Student: The surface this minibinder covers on the bacterial damage-inducible protein DinB combines glycine-rich loops with a largely hydrophobic patch of helix and strand residues.

The target is: MTTANVTTENFITPETLLKHWQGHRGLTRRVIEAFPEKDLFEYSIGGMRTFAQIAMEIVDLTGPGAKGLATGDWGSGNLPHLSGVGMPVTKASLLEIWDDTTEQLNNYLPQITDYQKEIKAFGMYPGTVLSSLLYFIDNEIHHRGQGYVYLRGLGIEPPAFWDRA

The 77-residue starting binder is: SDEDSQEEFFQLQMRMMFEADDDQLFSPEGDPIADAFVQELRDFGAQNPNVAELVQSVLDNFLAQSEKARARRRRQR

Folding the sequences together gives this model.
């Protein structure tokens, strides 16, 4: 411990933070699994997107977000949820993509060394590494909540919201 | 350069995610925010041939999703 870093003495370790987010991702994965396959790709409420599209938005944010937080390179590629190019058409393919993204998080988050560093997420949104990371987690939690409403609309009991192990 | 255009297009896509909700982007009645992004995408594709095909994919997908939202609204009513 150094005296130069008094305000950044870790209240949470990088390992605990990664475990926290991966617990949320495991729960979101179970929400994806709980949808009947047709409903995953076709059901929504109001003018909202299907849960397959919502899940792919989470993927499209999480992959580039983790890379950018770790490396400063936010990417420049295709976003399947916006373009349609590379969108999965089966639950199995969506879960494979979800799991690939889980492994990207395992690769990139341990590379983060300074959570207080001021950055511009995606070159555009000022914050710290920590505040941006928390935004990405919050975004997944928010969208998973939409999935809970969808499942209830279908008459399906969702996974317990607290069960993230 | 081609790399600059790819990065700018990536940032435009990220703005669509961060700066609008589903009900703004895919509203059955239309929405000024969605209209502005559509115009921005058209202008960007016209000025950046190296990404024009992917820009067109985003425009086509956007229109298809908006039509699906209108169809779902009609079934629920």
């Amino acid at each position: 411990m150094t005296t130069a870093n008094v305000t950044t003495e870790n209240f949470i370790t990088p390992e605990t933070l990664l475990k926290h987010w991966q617990g949320h991702r495991g729960l979101t994965r179970r929400v994806i699994e709980a949808f009947p396959e047709k409903d995953l790709f076709e059901y929504s409420i109001g003018g909202m997107r299907t849960f397959a599209q919502i899940a792919m938005e989470i993927v499209d944010l999480t992959g580039p977000g983790a890379k950018g937080l770790a490396t400063g390179d936010w990417g420049s590629g295709n976003l399947p949820h916006l373009s349609g190019v590379g969108m999965p058409v089966t639950k199995a393919s969506l879960l494979e993509i979800w799991d690939d993204t889980t492994e990207q998080l395992n690769n990139y988050l341990p590379q983060i060394t300074d959570y207080q560093k001021e950055i511009k997420a995606f070159g555009m949104y000022p914050g710290t590494v920590l505040s941006s990371l928390l935004y990405f987690i919050d975004n997944e939690i928010h969208h998973r909540g939409q999935g809970y409403v969808y499942l209830r609309g279908l008459g399906i009991e969702p996974p317990a919201f607290w069960d993230r192990a | 350069s081609d790399e600059d255009s790819q990065e700018e297009f990536f940032q435009l896509q990220m703005r669509m995610m961060f700066e609008a909700d589903d009900d703004q982007l895919f509203s059955p009645e239309g929405d000024p925010i969605a209209d502005a992004f559509v115009q921005e995408l058209r202008d960007f594709g016209a000025q950046n041939p190296n990404v024009a095909e992917l820009v067109q994919s985003v425009l086509d997908n956007f229109l298809a999703q908006s039509e699906k939202a209108r169809a779902r609204r009609r079934r629920q009513r």

How are designs compared?

Tutor: Each is set against the template, the best design so far. Structures and binding outcomes alike come from predictions of the complex, not from measurement.

Student: What does Arg72Trp do in the binder's fourth helix?

Tutor: Predicted binding is stronger, and this becomes the template. Arginine hydrogen-bonds to target Ser44, whereas tryptophan lies against target Gly46 and Gly47, whose exposed backbone plausibly suits a flat ring. Binder Lys68 takes over the Ser44 bond.

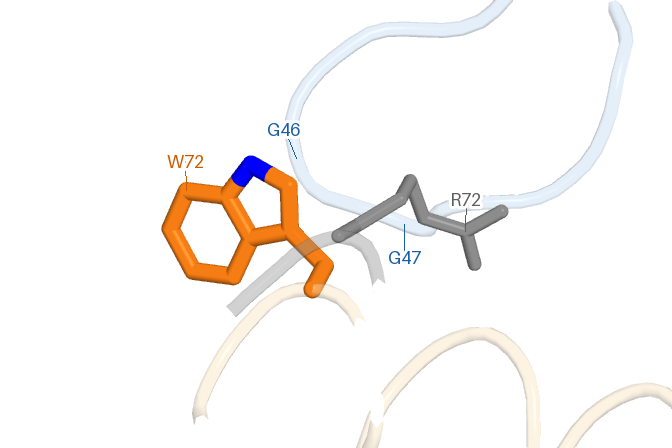
Arg72Trp beside target Gly46 and Gly47, with the old side chain gray, the new one orange and target residues blue. Here and below, any dashes link polar atoms that lie close in one sampled model; only those that persist from model to model count as bonds in the text.

Student: And Trp72Leu?

Tutor: It comes out behind in the prediction, so tryptophan stays. Leucine reaches target Gly47 but not Gly46, and binder Gln65 and Lys68 lose their hydrogen bonds to that loop.

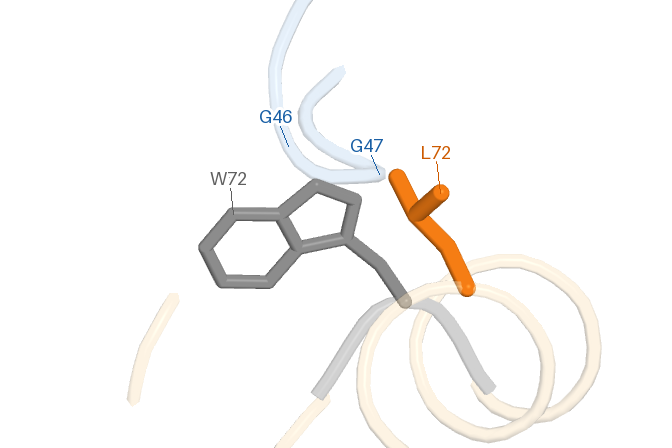
Trp72Leu with target Gly46 and Gly47.

Student: What about Phe18Arg with Phe26Tyr, in the first and second helices?

Tutor: The pair is predicted to bind more weakly and is dropped. Phe18 nestles among target Leu61, Phe122, Tyr125 and Tyr135, while arginine keeps only Tyr125. Tyr26 gains contact with target Gly46 and Met48. Putting a charge in a hydrophobic cluster is the likely cost, though the changes are not separated.

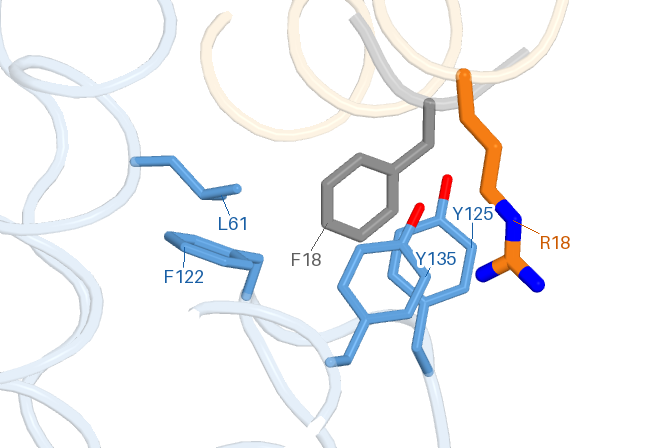
Phe18Arg with target Leu61, Phe122, Tyr125 and Tyr135.

Student: How does Leu54Asn fare, in the fourth helix?

Tutor: Predicted binding is about the same, so the template stands. Leucine touches target Asn78 and Val85, and asparagine finds no lasting partner, suggesting those contacts contribute little.

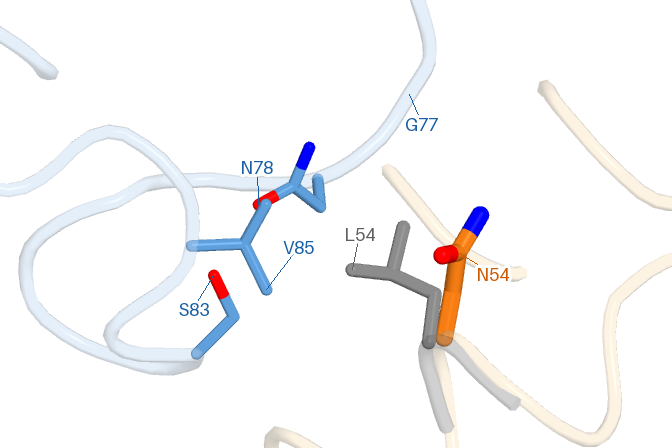
Leu54Asn with target Gly77, Asn78, Ser83 and Val85.

Student: What about Gln65Arg and Ser66Leu, further along that helix?

Tutor: Together they come out ahead in the prediction, and both are kept. Position 65 gives up a hydrogen bond to target Gly47's backbone and stays against target Arg49, now bringing like charges close. Neither residue at 66 holds a target contact. Binder Phe26 gains target Gly46 and Gly47, and binder Asn61 bonds to target His81's backbone, but the contacts do not clearly explain the gain or assign it to either change.

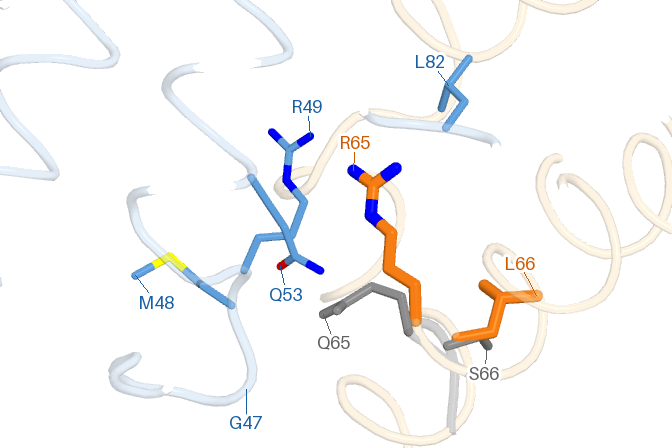
Gln65Arg and Ser66Leu with target Gly47, Met48, Arg49, Gln53 and Leu82.

Student: And Leu54His?

Tutor: The prediction is essentially level, and leucine stays. Histidine keeps the contact with target Asn78 and adds a hydrogen bond to it, while binder Gln13 loses its bonds to the same loop.

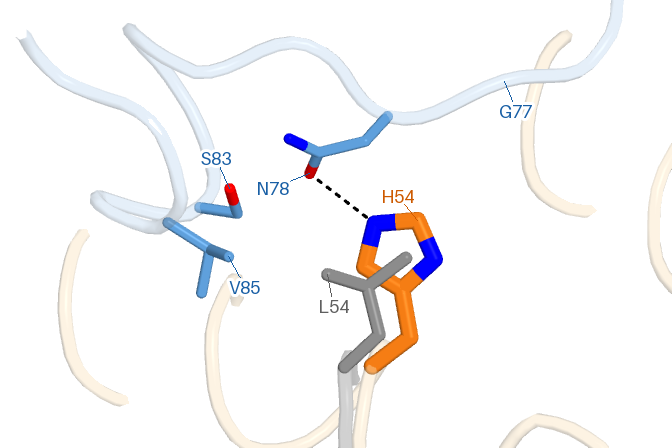
Leu54His with target Gly77, Asn78, Ser83 and Val85.

Student: What happens with Glu19Pro and Phe26Val?

Tutor: Predicted binding is weaker, so neither is kept. Proline removes Glu19's hydrogen bond to target Tyr125 and may disturb the first helix. Valine loses Phe26's hold on target Gly46, Gly47 and Met48. Either loss could be responsible.

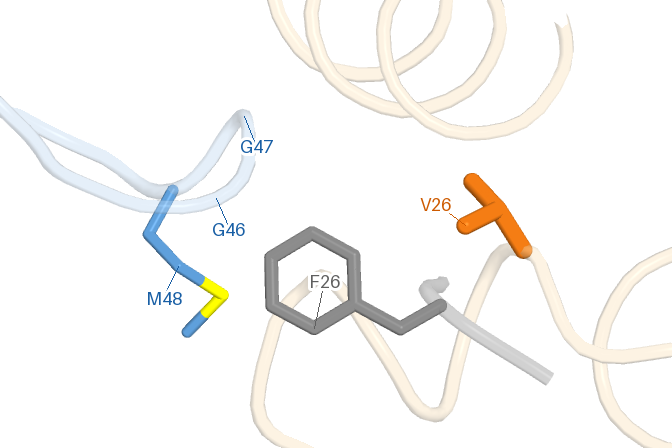
Phe26Val with target Gly46, Gly47 and Met48.

Student: And Ser57Ala, in the fourth helix?

Tutor: It roughly ties in the prediction, leaving the template as it is. Both side chains rest on target Ser83, so the binder's hydroxyl seems dispensable.

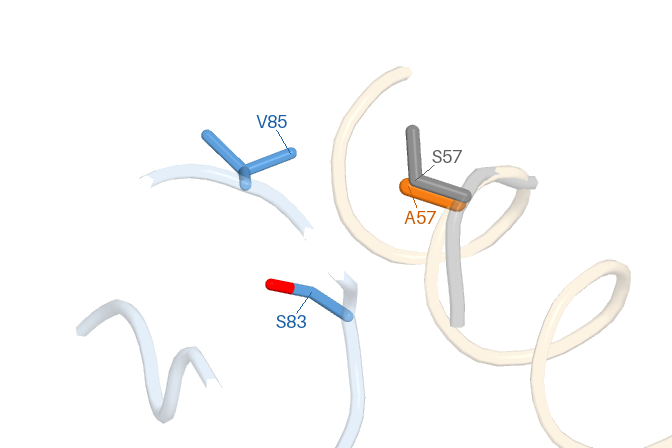
Ser57Ala with target Ser83 and Val85.

Student: What about Gln11Ile, in the first helix, with Ser57Tyr?

Tutor: Predicted binding hardly moves, and neither is adopted. Isoleucine sits against target Met124 as glutamine does, and tyrosine extends from target Ser83 to Val85. Binder Asp22 loses its salt bridge to target Arg49, so gains and losses may cancel.

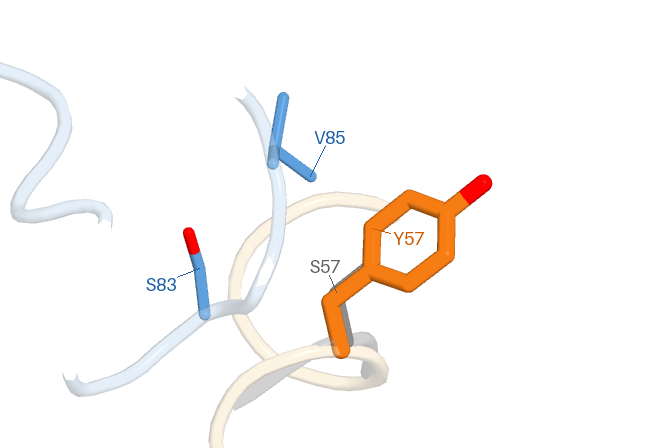
Ser57Tyr with target Ser83 and Val85.

Student: How does Phe26Leu compare?

Tutor: It is predicted to bind more tightly and becomes the template. Phenylalanine spans target Gly46, Gly47 and Met48, while leucine meets only Gly47, and binder Asp22 gains contact with Met48. A smaller side chain may let the second helix settle better, though the contacts alone do not explain the gain.

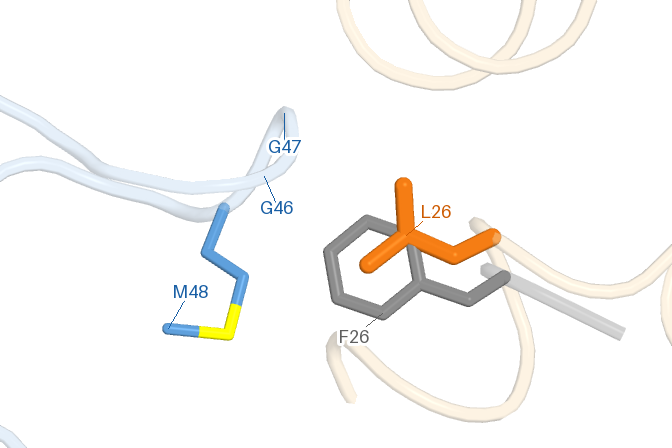
Phe26Leu with target Gly46, Gly47 and Met48.

Student: And Arg15Lys, in the first helix?

Tutor: The prediction shows no real difference, so arginine remains. It lies against target Met124, whereas lysine keeps the charge but only grazes Met124 and Tyr125. Close packing here appears to matter little.

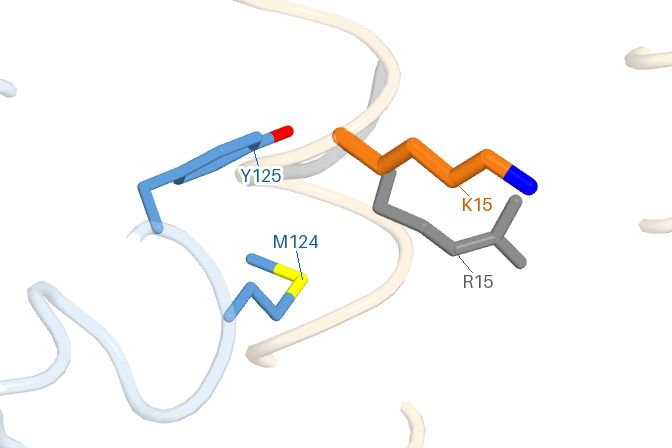
Arg15Lys with target Met124 and Tyr125.

Student: What does Leu54Thr do?

Tutor: It is predicted to bind about as well, and the template holds. Threonine, though smaller and more polar, touches target Asn78 as leucine does.

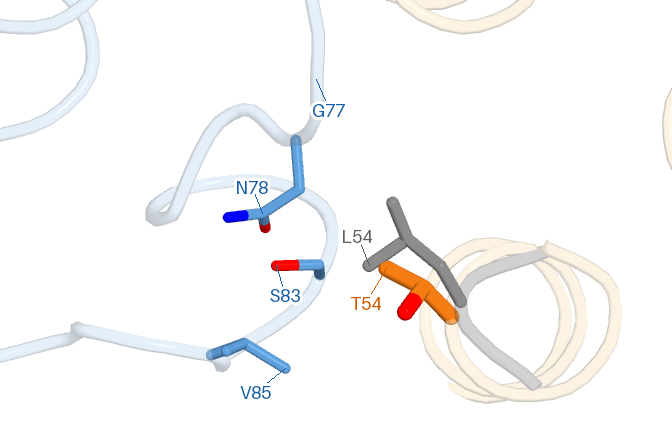
Leu54Thr with target Gly77, Asn78, Ser83 and Val85.

Student: What about Gln13Met, in the first helix?

Tutor: Predicted binding is much the same, and glutamine stays. Methionine gives up the hydrogen bonds to the backbone of target Gly77 and Leu79 but still lies against Leu79 and Leu82. Its hydrophobic fit to those leucines may compensate.

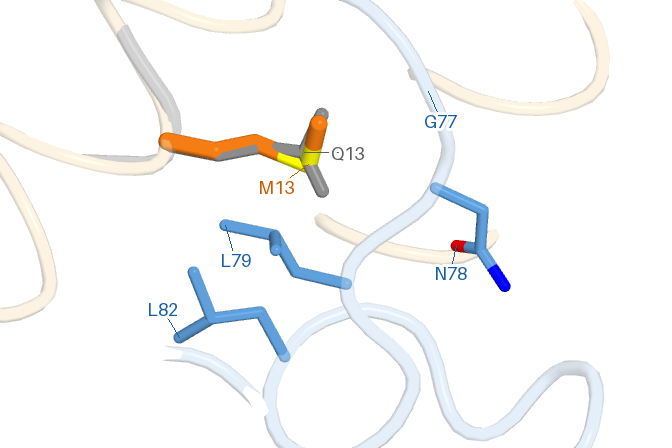
Gln13Met with target Gly77, Asn78, Leu79 and Leu82.

Student: And Gln13Trp with Trp72His?

Tutor: This design falls far behind in the prediction and is set aside. Trp13 spreads over target Gly77, Asn78, Leu79 and Leu82 without glutamine's hydrogen bonds. Binder Gln11, Met14 and Met17 lose contacts with target Phe122, Pro64 and Glu57, respectively. His72 still covers target Gly46 and Gly47. Bulk at 13 may displace the first helix, but histidine could share the blame.

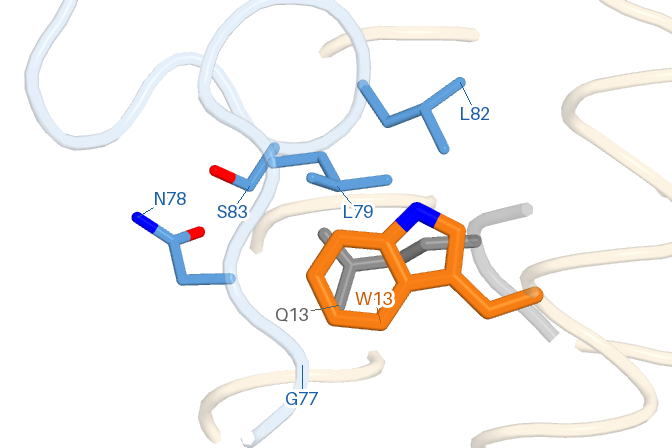
Gln13Trp with target Gly77, Asn78, Leu79, Leu82 and Ser83.

Student: How do Ser57Leu and Trp72Thr fare together?

Tutor: They come out about even in the prediction and are not carried forward. Leucine only brushes target Ser83, where serine rests, along with Leu82 and Val85. Threonine keeps both target Gly46 and Gly47, so a large ring may not be essential at 72, although the paired change could mask a cost.

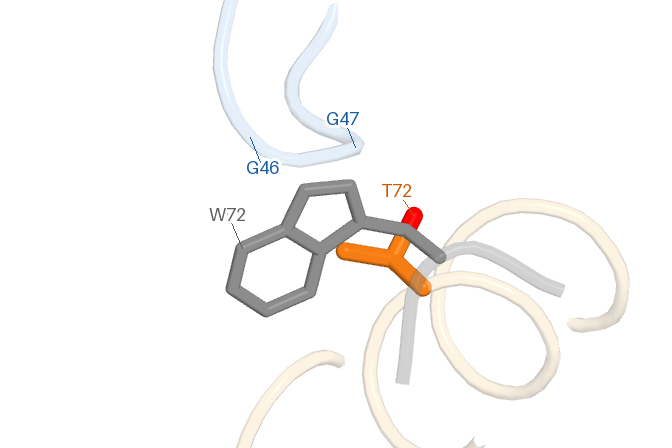
Trp72Thr with target Gly46 and Gly47.

Student: And Leu26Thr?

Tutor: Predicted binding is comparable, and leucine is retained. Threonine also meets target Gly47, suggesting that this spot accepts a modest polar side chain too.

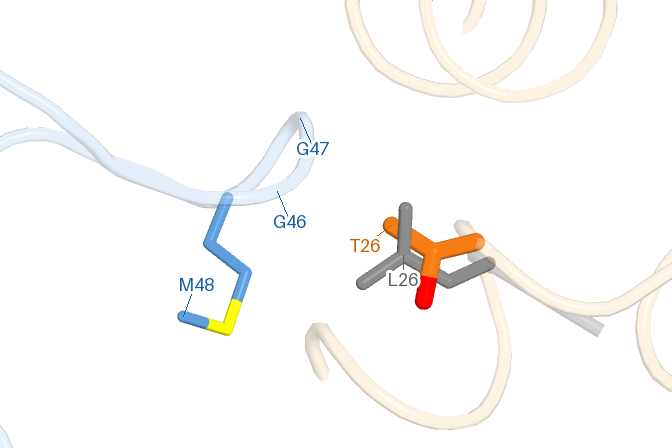
Leu26Thr with target Gly46, Gly47 and Met48.

Student: What about Leu26Pro with Lys68Ile?

Tutor: That design is predicted to bind more weakly, so the template stays. Proline loses target Gly47 and may distort the second helix. In the fourth, isoleucine still touches Gly47 but cannot make lysine's hydrogen bonds to target Ser44 and the Met48 backbone. Either change could account for the drop.

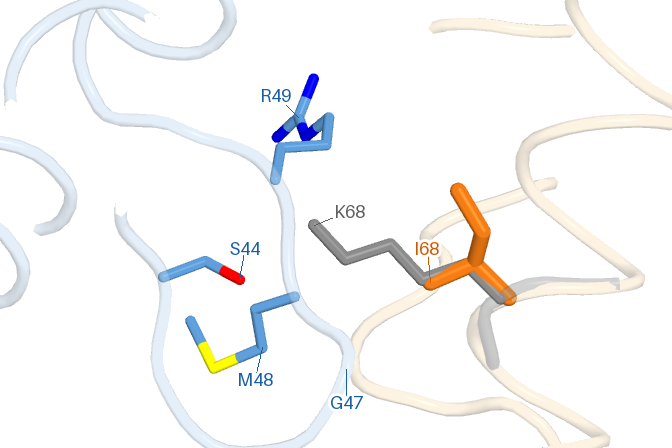
Lys68Ile with target Ser44, Gly47, Met48 and Arg49.

Student: Which design is best overall?

Tutor: The one carrying Phe26Leu, Gln65Arg, Ser66Leu and Arg72Trp. Its predicted binding is far stronger than the starting binder's, and its interface is modelled with confidence.

Its sequence is: SDEDSQEEFFQLQMRMMFEADDDQLLSPEGDPIADAFVQELRDFGAQNPNVAELVQSVLDNFLARLEKARAWRRRQR

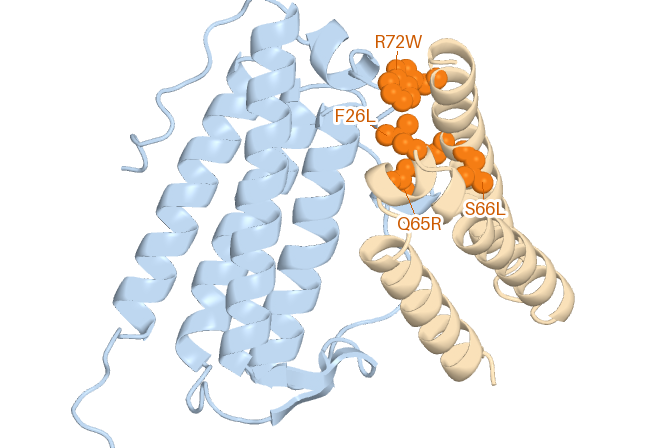
The final complex, with the target pale blue, the binder pale orange and side chains that differ from the start as orange spheres.

Student: So what does this target want from a binder?

Tutor: The predictions favor a hydrophobic face on the first helix, with binder Phe10, Met14, Met17 and Phe18 covering the patch around target Leu61, Pro64, Leu79 and Phe122. Of these, only Phe18 is varied, so that reading rests mostly on contacts. Polar partners surround them: binder Glu19 for target Tyr125, binder Asp22 for target Arg49, and binder Lys68 for target Ser44.

Against target Gly46 and Gly47, they favor tryptophan over arginine or leucine at binder position 72, with threonine a possible alternative, and leucine or threonine at 26. Binder Arg65 and Leu66 are supported only as a pair. Binder position 13 accepts glutamine or methionine, 15 accepts either arginine or lysine, and 54 and 57 tolerate varied side chains.

On the less certain evidence of paired changes, the predictions favor a binder that avoids charge at 18, proline at 19 or 26, losing the hydrogen bonds at 68, and combining Trp13 with His72.